# Shaping an antibody Fv against the RNF14 RWD domain

The target was the RWD domain of the mouse E3 ubiquitin-protein ligase RNF14.

Target sequence: DELLALASIYDADEFRKAESVQGGETRIYLDLPQNFKIFVSGNSNESLQNSGFEYTICFLPPLVLNFELPPDYPSSSPPSFTLSGKWLSPTQLSALCKHLDNLWEEHRGRVVLFAWMQFLKEETLTY

Starting Fv, numbered sequentially along each chain: VH: QVQLQESGPGLVKPSQTLSLTCSFSGFSLSTDSLGVGWIRQPSGKGLEWLAYIWWDDSTLYNPSLKSRLTISKDTSKNQVSLKITSVTAADTAVYFCARTTVTNTDYWGQGTLVTVSS VL: DIQMTQSTSSLSASVGDRVTITCRASQRIDKYLAWYQQKPGKAVKLLIYYSSRLQSGVPSRFSGSGSGTDYTLTISSLQQEDFATYFCQQYDSYPFTFGQGTKLEIK

The predicted pose of the binder on its target:
């Protein structure tokens, strides 16, 4: 029901329902503002001058959300999930995950996956 | 399948540096948003978290041990190393490496015993 | 540092029993608590995180609950393979800290 609705809304490369469990994977592609810039620091030594580089980019790899719905979702339990985003720091990724937890607490008793996907798409760059 | 395995010296003399290596498979610190870290357990006692290193090279250390710990990774070899300087008998423990996401520590190695003795 | 206390260090039970293990934090940890199972010579196994989320592949007889400072792990019908030592861990605040463990033994 929720999974079927999401599958009808999103392309197969954005949302994939798992075959044997109540779960799936979603890829969230961000819309970047013009002249979006990233800073890439040196891989092995932070003490070097100019160890980082600044790039202007038009595209980021998607966030990947893997989830599984327990039998008592949405009435009692949230989805379990794993969120990946290689271009985020651990602090940023942790903050996103904590906001997903907060969204579940606000939605207790109701399905939450669409709210999670919308939040990730619309607000990730502010983190 | 995700696997982690610790290797270490077994026996280390006091005041020396303890070096441990975690070799892992089934995931990559270069392509996944993951970390690897170290936890130790002295005989008959509880677990003590030591350090994590993350995919972006950031590190996090237990502040009670921070001056003696160094964690590093070799992404091409799928290895993470921990060094503990100036060891004493209090550092005798089973040392585990483990994979972590930003939300949980989901896979652990079997542990390797290190004894600090003269 | 947040101190994690498991008030019971050892617990005896029989196969089929319902078992509850408790863990108390010295301050609020907002459900950022995990439960682990440890058997000698084996890799430590994550059972539950975020107080109540069951890790993939963990039997449904394991469950967790709690909020604030008080958390519990429940095994609804104890199986032979469940005899082990169980640890809680908070990951709300740095440094991450563990309870001292509760050993579950055959009665």
């Amino acid at each position: 029901d929720e999974l079927l609705a999401l599958a009808s809304i999103y392309d197969a490369d954005e949302f994939r329902k798992a075959e044997s469990v109540q779960g799936g994977e979603t890829r969230i592609y961000l819309d970047l503002p013009q002249n979006f810039k990233i800073f890439v620091s040196g891989n092995s030594n932070e003490s070097l001058q100019n160890s980082g580089f600044e790039y202007t980019i038009c595209f980021l790899p998607p966030l990947v959300l893997n989830f599984e719905l327990p039998p008592d979702y949405p009435s009692s339990s949230p989805p379990s999930f794993t969120l990946s985003g290689k271009w985020l720091s651990p602090t940023q990724l942790s903050a996103l995950c904590k906001h997903l937890d907060n969204l579940w607490e606000e939605h207790r008793g109701r399905v939450v996956l669409f709210a999670w996907m919308q939040f990730l798409k619309e607000e990730t760059l502010t983190y | 399948q995700v696997q982690l395995q610790e290797s270490g010296p077994g026996l280390v003399k006091p005041s020396q540096t303890l070096s441990l290596t975690c070799s892992f498979s089934g995931f990559s610190l270069s392509t996944d948003s993951l970390g690897v870290g170290w936890i130790r357990q002295p005989s008959g006692k509880g677990l003590e978290w030591l350090a994590y290193i993350w995919w972006d090279d950031s590190t996090l250390y237990n502040p009670s041990l921070k001056s003696r710990l160094t964690i590093s990774k070799d992404t091409s070899k799928n290895q993470v190393s921990l060094k503990i300087t100036s060891v004493t008998a209090a550092d005798t423990a089973v040392y585990f490496c483990a994979r972590t996401t930003v939300t949980n520590t989901d896979y652990w190695g079997q542990g390797t015993l290190v004894t600090v003795s003269s | 540092d947040i101190q994690m206390t498991q008030s019971t260090s050892s617990l005896s039970a029989s196969v089929g029993d319902r078992v509850t293990i408790t863990c108390r934090a010295s301050q609020r940890i907002d459900k950022y608590l995990a439960w682990y199972q440890q058997k000698p010579g084996k890799a430590v196994k994550l059972l539950i995180y975020y107080s109540s989320r069951l890790q993939s592949g963990v039997p449904s007889r394991f469950s967790g609950s709690g909020s604030g400072t008080d958390y519990t792990l429940t095994i609804s019908s104890l199986q032979q393979e469940d005899f082990a030592t169980y640890f809680c861990q908070q990951y709300d605040s740095y440094p991450f800290t563990f309870g001292q463990g509760t050993k579950l033994e055959i009665k």

All structures and binding effects here are predictions, and experiments might show something different.

## CDR-L2 and CDR-H3 around target F81

The first step combined VH D56T + VL R53F. VH D56 rested against target P90, while VL R53 lay on target P78 and F81 and formed a salt bridge with D101. Predicted affinity fell sharply, and the starting design was kept. The Fv could not be placed reliably, so no contacts showed whether the rigid ring or the branched threonine was responsible.

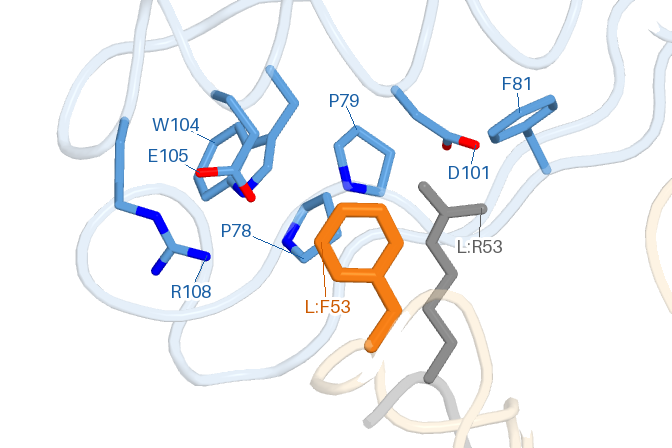
VL R53F near target P78, F81 and D101, with the old side chain gray, the new one orange and target residues blue. These views use one predicted model apiece and draw its polar contacts as dashes; only those that persist from model to model count as bonds in the text.

Next came VH L34M + VH N104R, at two positions without steady target contacts. Predicted affinity increased, making this the best design so far. VH M34 stayed out of contact, but VH R104 hydrogen-bonded to target T82 and the F81 backbone. Arginine's longer reach plausibly helped, although the two changes were not tested separately.

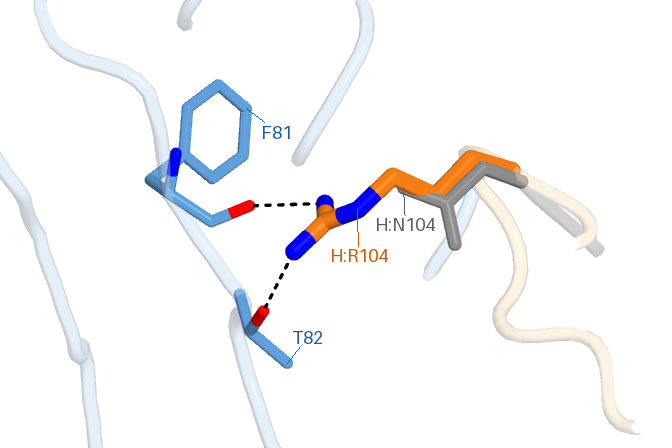
VH N104R with target F81 and T82.

## The VH loops along target S84 to S94

In VH T31D + VH D32N + VH S58E + VH V102I, the main existing contact was the valine's, against target P90, L93 and S94. VH T31 grazed target K86, VH S58 grazed target S44 and P90, and VH D32 had no partner. The set was predicted to weaken binding and was dropped. The isoleucine reached target C97, the asparagine met K86 and the glutamate bonded to T91. However, VH S33 lost target S84 and G85, and VH W55 lost its bond to the target K86 backbone, which may have outweighed the additions.

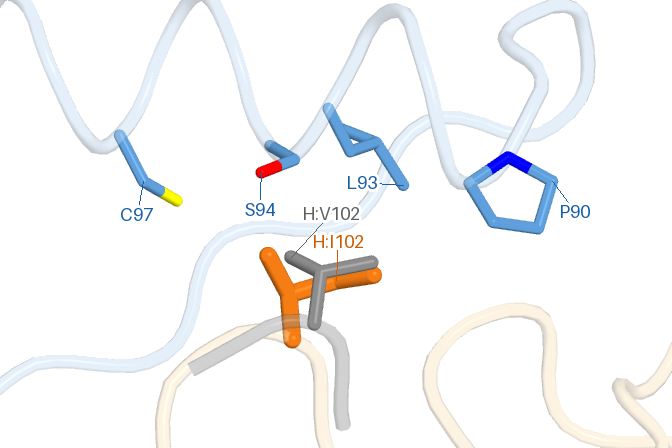
VH V102I with target P90, L93, S94 and C97.

VH D56N + VH S58E + VH R104Y + VL F96L altered two neighbours of target P90, the arginine bonded to target F81 and T82, and a noncontacting phenylalanine. Predicted affinity was essentially unchanged, and nothing was kept. Both new CDR-H2 residues touched target P90, while the tyrosine made no steady contact. A new bond from the VH S30 backbone to target K86 may have helped offset the lost ones.

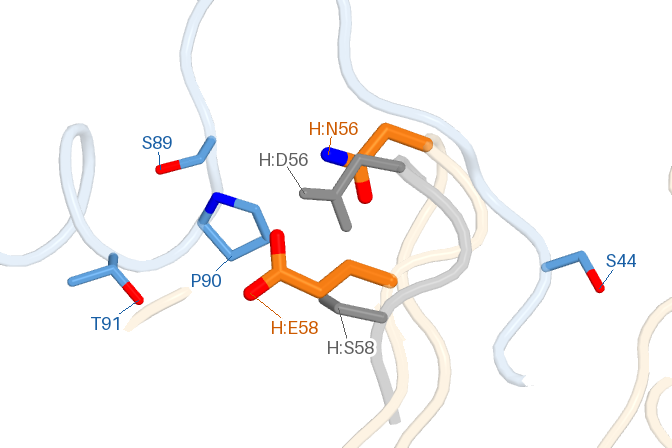
VH D56N + VH S58E with target S44, S89, P90 and T91.

VH S33K + VH W54I replaced a serine that touched target S84 and bonded to the G85 backbone, and a tryptophan lying against target P90. The result was a large predicted loss, and the pair was discarded. No dependable binding geometry emerged. Lysine may have been too long for the serine's place, and isoleucine lacks the flat face that suits a proline.

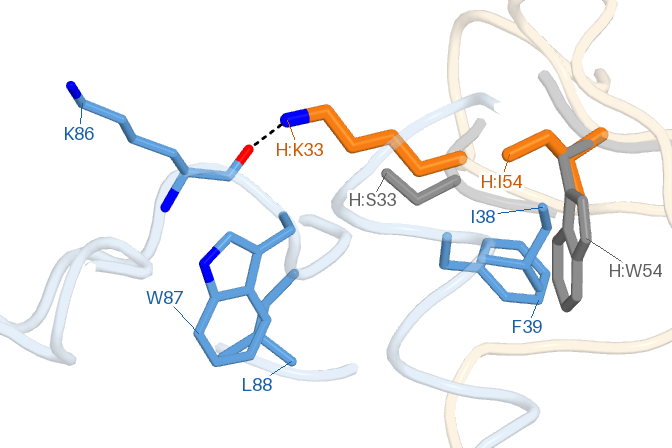
VH S33K + VH W54I with target K86, W87 and L88, the old binder superposed on the new pose.

## CDR-H2 and the VL edge near target D101

The next step was VH S58T + VL R53S. The serine had only brushed target S44 and P90, whereas the arginine touched target P78 and paired with D101. The changes were predicted to stabilize the complex, and both were carried forward. VH T58 settled against target P90, perhaps helped by its extra methyl group, while VL S53 scarcely reached target P78. The salt bridge was evidently dispensable in this combination.

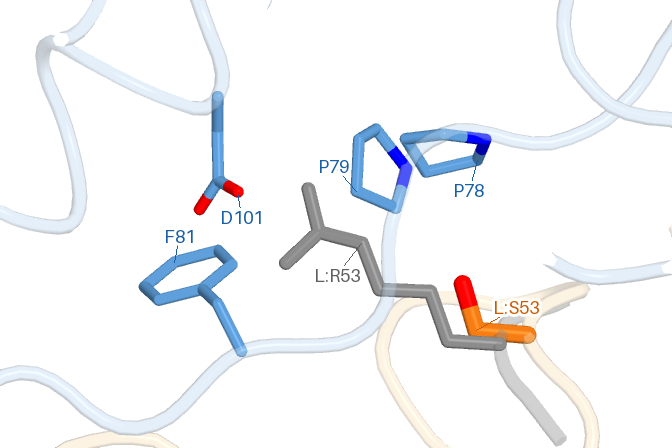
VL R53S with target P78, F81 and D101.

VH S33I + VH W54I + VH D56Y + VL Y32W involved the VH contacts with target S84, G85 and P90, plus a tyrosine that lay on target K98 and bonded to D101. Predicted affinity decreased steeply, so the best design so far stood. With no trustworthy pose, the loss could not be assigned to any one change.

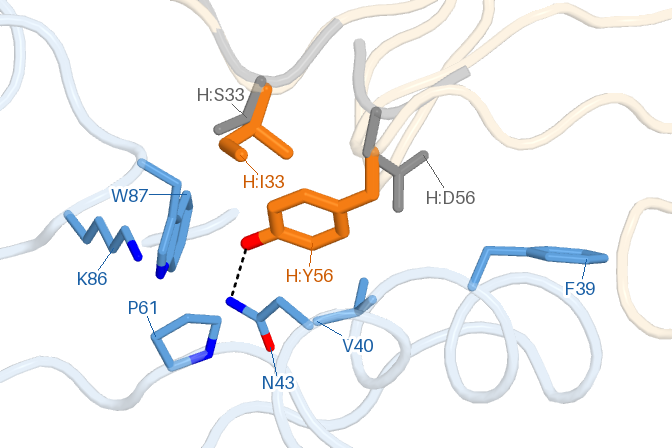
VH D56Y + VH S33I with target F39, K86 and W87, the old binder superposed on the new pose.

VH V102I + VL S93N enlarged the valine on target P90, L93 and S94 and replaced a noncontacting serine. This brought a predicted loss and was set aside. The isoleucine again reached target C97, and VH W55 again lost its bond to target K86. A small shift in seating may have cost more than a new salt bridge between VL D92 and target K98 returned.

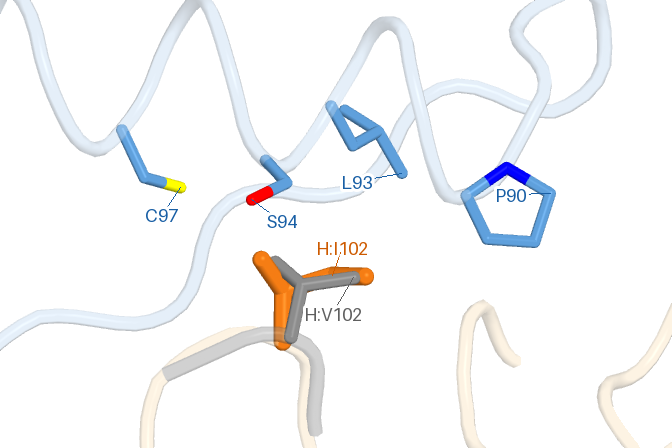
VH V102I beside target P90, L93, S94 and C97.

In VH T31N + VL K31L, the threonine had grazed target K86, and the lysine had paired with target E105 close to the positive R108. Predicted binding held level, and neither change was retained. The VH N31 backbone bonded to target K86, while the leucine only skimmed E105. Removing an attraction and a repulsion together may have roughly cancelled out.

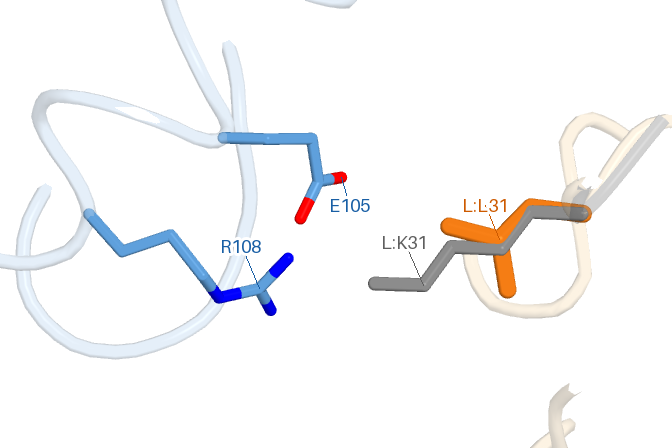
VL K31L with target E105 and R108.

VH W54V + VH D56Y + VH T101L + VL K31H changed two residues on target P90, a noncontacting threonine and the lysine paired with target E105. It was predicted to destabilize the complex severely and was abandoned. The pose was too uncertain to interpret, though this was the third such result among sets that removed VH W54, suggesting that its ring mattered.

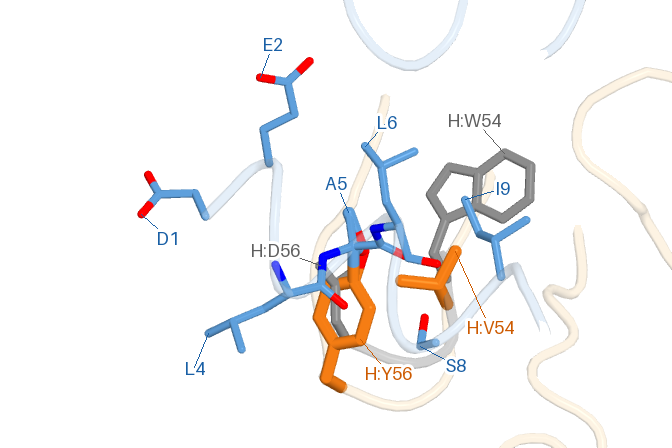
VH D56Y + VH W54V with target E2, A5 and I9, the old binder superposed on the new pose.

## CDR-H3 and its neighbours along the target helix

Of the positions in VH D57G + VH L60D + VH T100D + VH V102I, only the valine had steadily touched the target, at P90, L93 and S94. A predicted gain made this the best design so far. The isoleucine kept those three partners without reaching target C97, and the other residues remained out of contact. The contacts did not explain the gain; an effect on loop shape was one possibility.

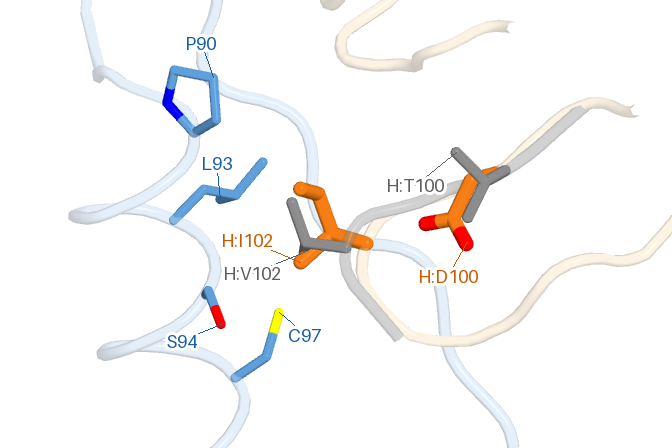
VH V102I + VH T100D with target P90, L93, S94 and C97.

Then came VH S33D + VL Y49N + VL Y50R + VL D92Q. VH S33 held target S84 and G85, and VL Y50 lay on target D101 and bonded to E105. VL Y49 brushed target S80 and F81, and VL D92 brushed target K98. Predicted affinity decreased, and the set was dropped. The aspartate preserved the serine's contacts, and the arginine formed salt bridges with target D101 and E105. Those may not have repaid the loss of the VH W55 bond to target K86 and the VH T58 contact with target P90.

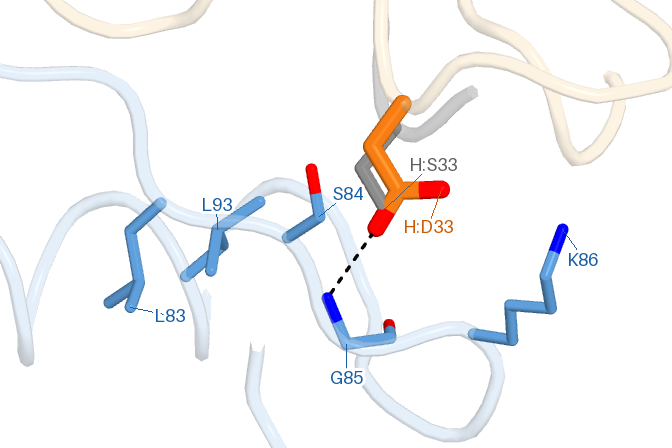
VH S33D with target S84, G85 and K86.

VH I102V + VL Y32Q shortened the residue on target P90, L93 and S94 and replaced the tyrosine on K98 and D101. The pair was predicted to weaken binding and was not kept. The valine no longer touched target P90, and the glutamine found no steady partner, so lost packing at either site could have been the cause.

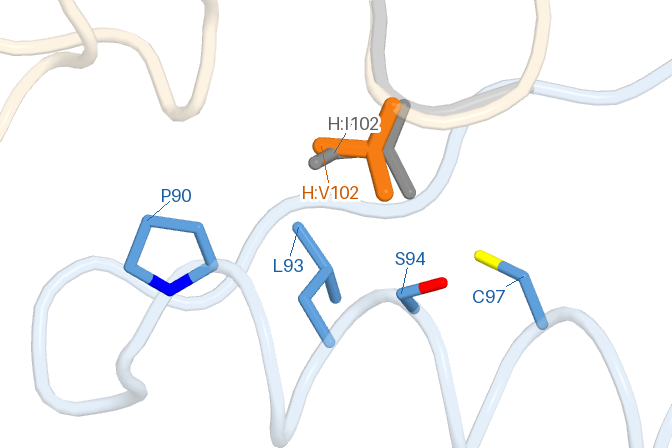
VH I102V with target P90, L93, S94 and C97.

## The surface from target P90 to C97

VH T58S + VH D60E trimmed the threonine on target P90 and lengthened a noncontacting aspartate. Predicted affinity hardly moved, leaving the best design so far in place. The serine barely reached target P90, suggesting that the methyl contact was worth little in this setting.

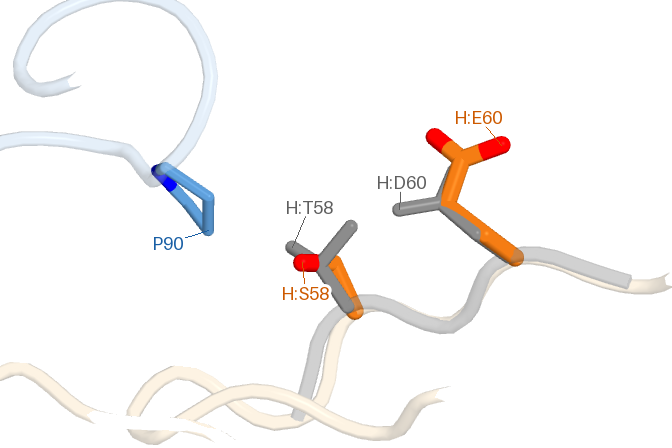
VH T58S + VH D60E with target P90.

In VH W55V + VL Y50R, the tryptophan had covered target S89, P90 and L93 and bonded to the K86 and L88 backbones, while the tyrosine had met target D101 and E105. The predicted loss was large, and both changes were rejected. The valine made no steady contact, although the arginine bridged to both target acids. Added charge pairs apparently could not replace the tryptophan's broad packing and backbone bonds.

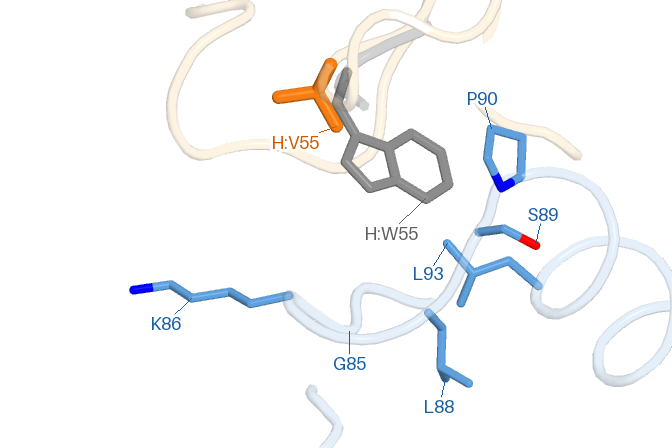
VH W55V with target K86, L88, S89, P90 and L93.

VH D56N + VH T58E exchanged two residues resting on target P90. The predicted effect was neutral, and neither was adopted. Both replacements still touched the proline, suggesting that this edge tolerated moving the negative charge.

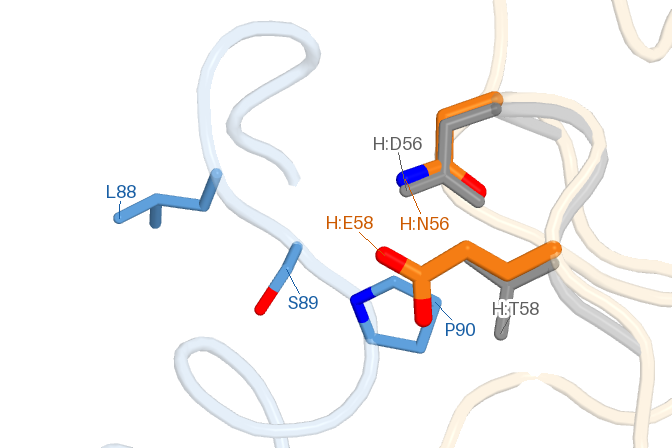
VH D56N + VH T58E with target L88, S89 and P90.

VH T103Y + VL Y49L replaced a threonine against target F81 and C97 and a tyrosine grazing target S80 and F81. The pair was predicted to weaken binding greatly and was discarded. VH Y103 lay on target S94 instead, the leucine had no steady partner, and VH T58 and VH I102 both lost target P90. The new ring was probably too large for the threonine's niche and displaced the Fv.

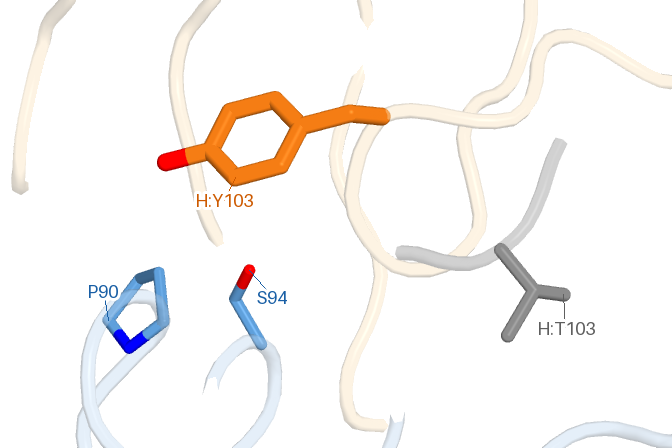
VH T103Y with target P90 and S94, the old binder superposed on the new pose.

## The whole interface

The best design overall carried VH L34M + VH D57G + VH S58T + VH L60D + VH T100D + VH V102I + VH N104R + VL R53S. It showed a large predicted gain over the start, with moderate confidence in the modelled interface.

Final sequence: VH: QVQLQESGPGLVKPSQTLSLTCSFSGFSLSTDSMGVGWIRQPSGKGLEWLAYIWWDGTTDYNPSLKSRLTISKDTSKNQVSLKITSVTAADTAVYFCARDTITRTDYWGQGTLVTVSS VL: DIQMTQSTSSLSASVGDRVTITCRASQRIDKYLAWYQQKPGKAVKLLIYYSSSLQSGVPSRFSGSGSGTDYTLTISSLQQEDFATYFCQQYDSYPFTFGQGTKLEIK

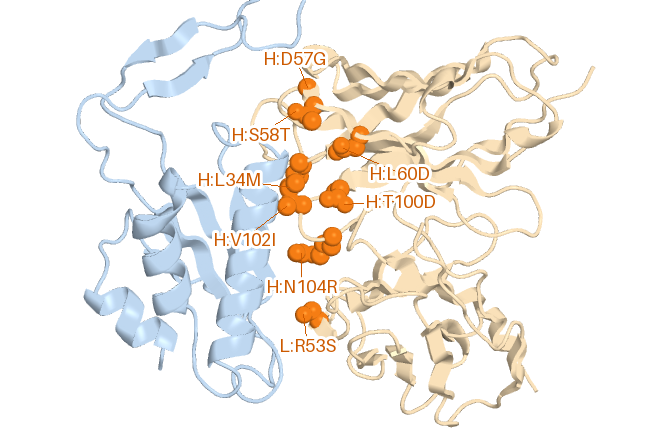
The final complex, with the target pale blue, the binder pale orange and side chains that differ from the start as orange spheres.

The predictions favored an interface centred on target P90 and L93, with tryptophans at VH 54 and 55 and a branched aliphatic residue at VH 102, where isoleucine featured in a gain in only one combination. Around this core they favored serine at VH 33 for the target G85 backbone, a compact threonine at VH 103 against target F81 and C97, and probably arginine at VH 104. Tyrosines at VL 32 and 50 suited target K98, D101 and E105. A small serine sufficed at VL 53, and VH 58 accepted several polar side chains.

The predictions argued against shrinking either tryptophan or adding bulk at VH 33, 56 or 103, although each such change came with others. Extra salt bridges did not rescue predicted affinity when packing and backbone hydrogen bonds were lost.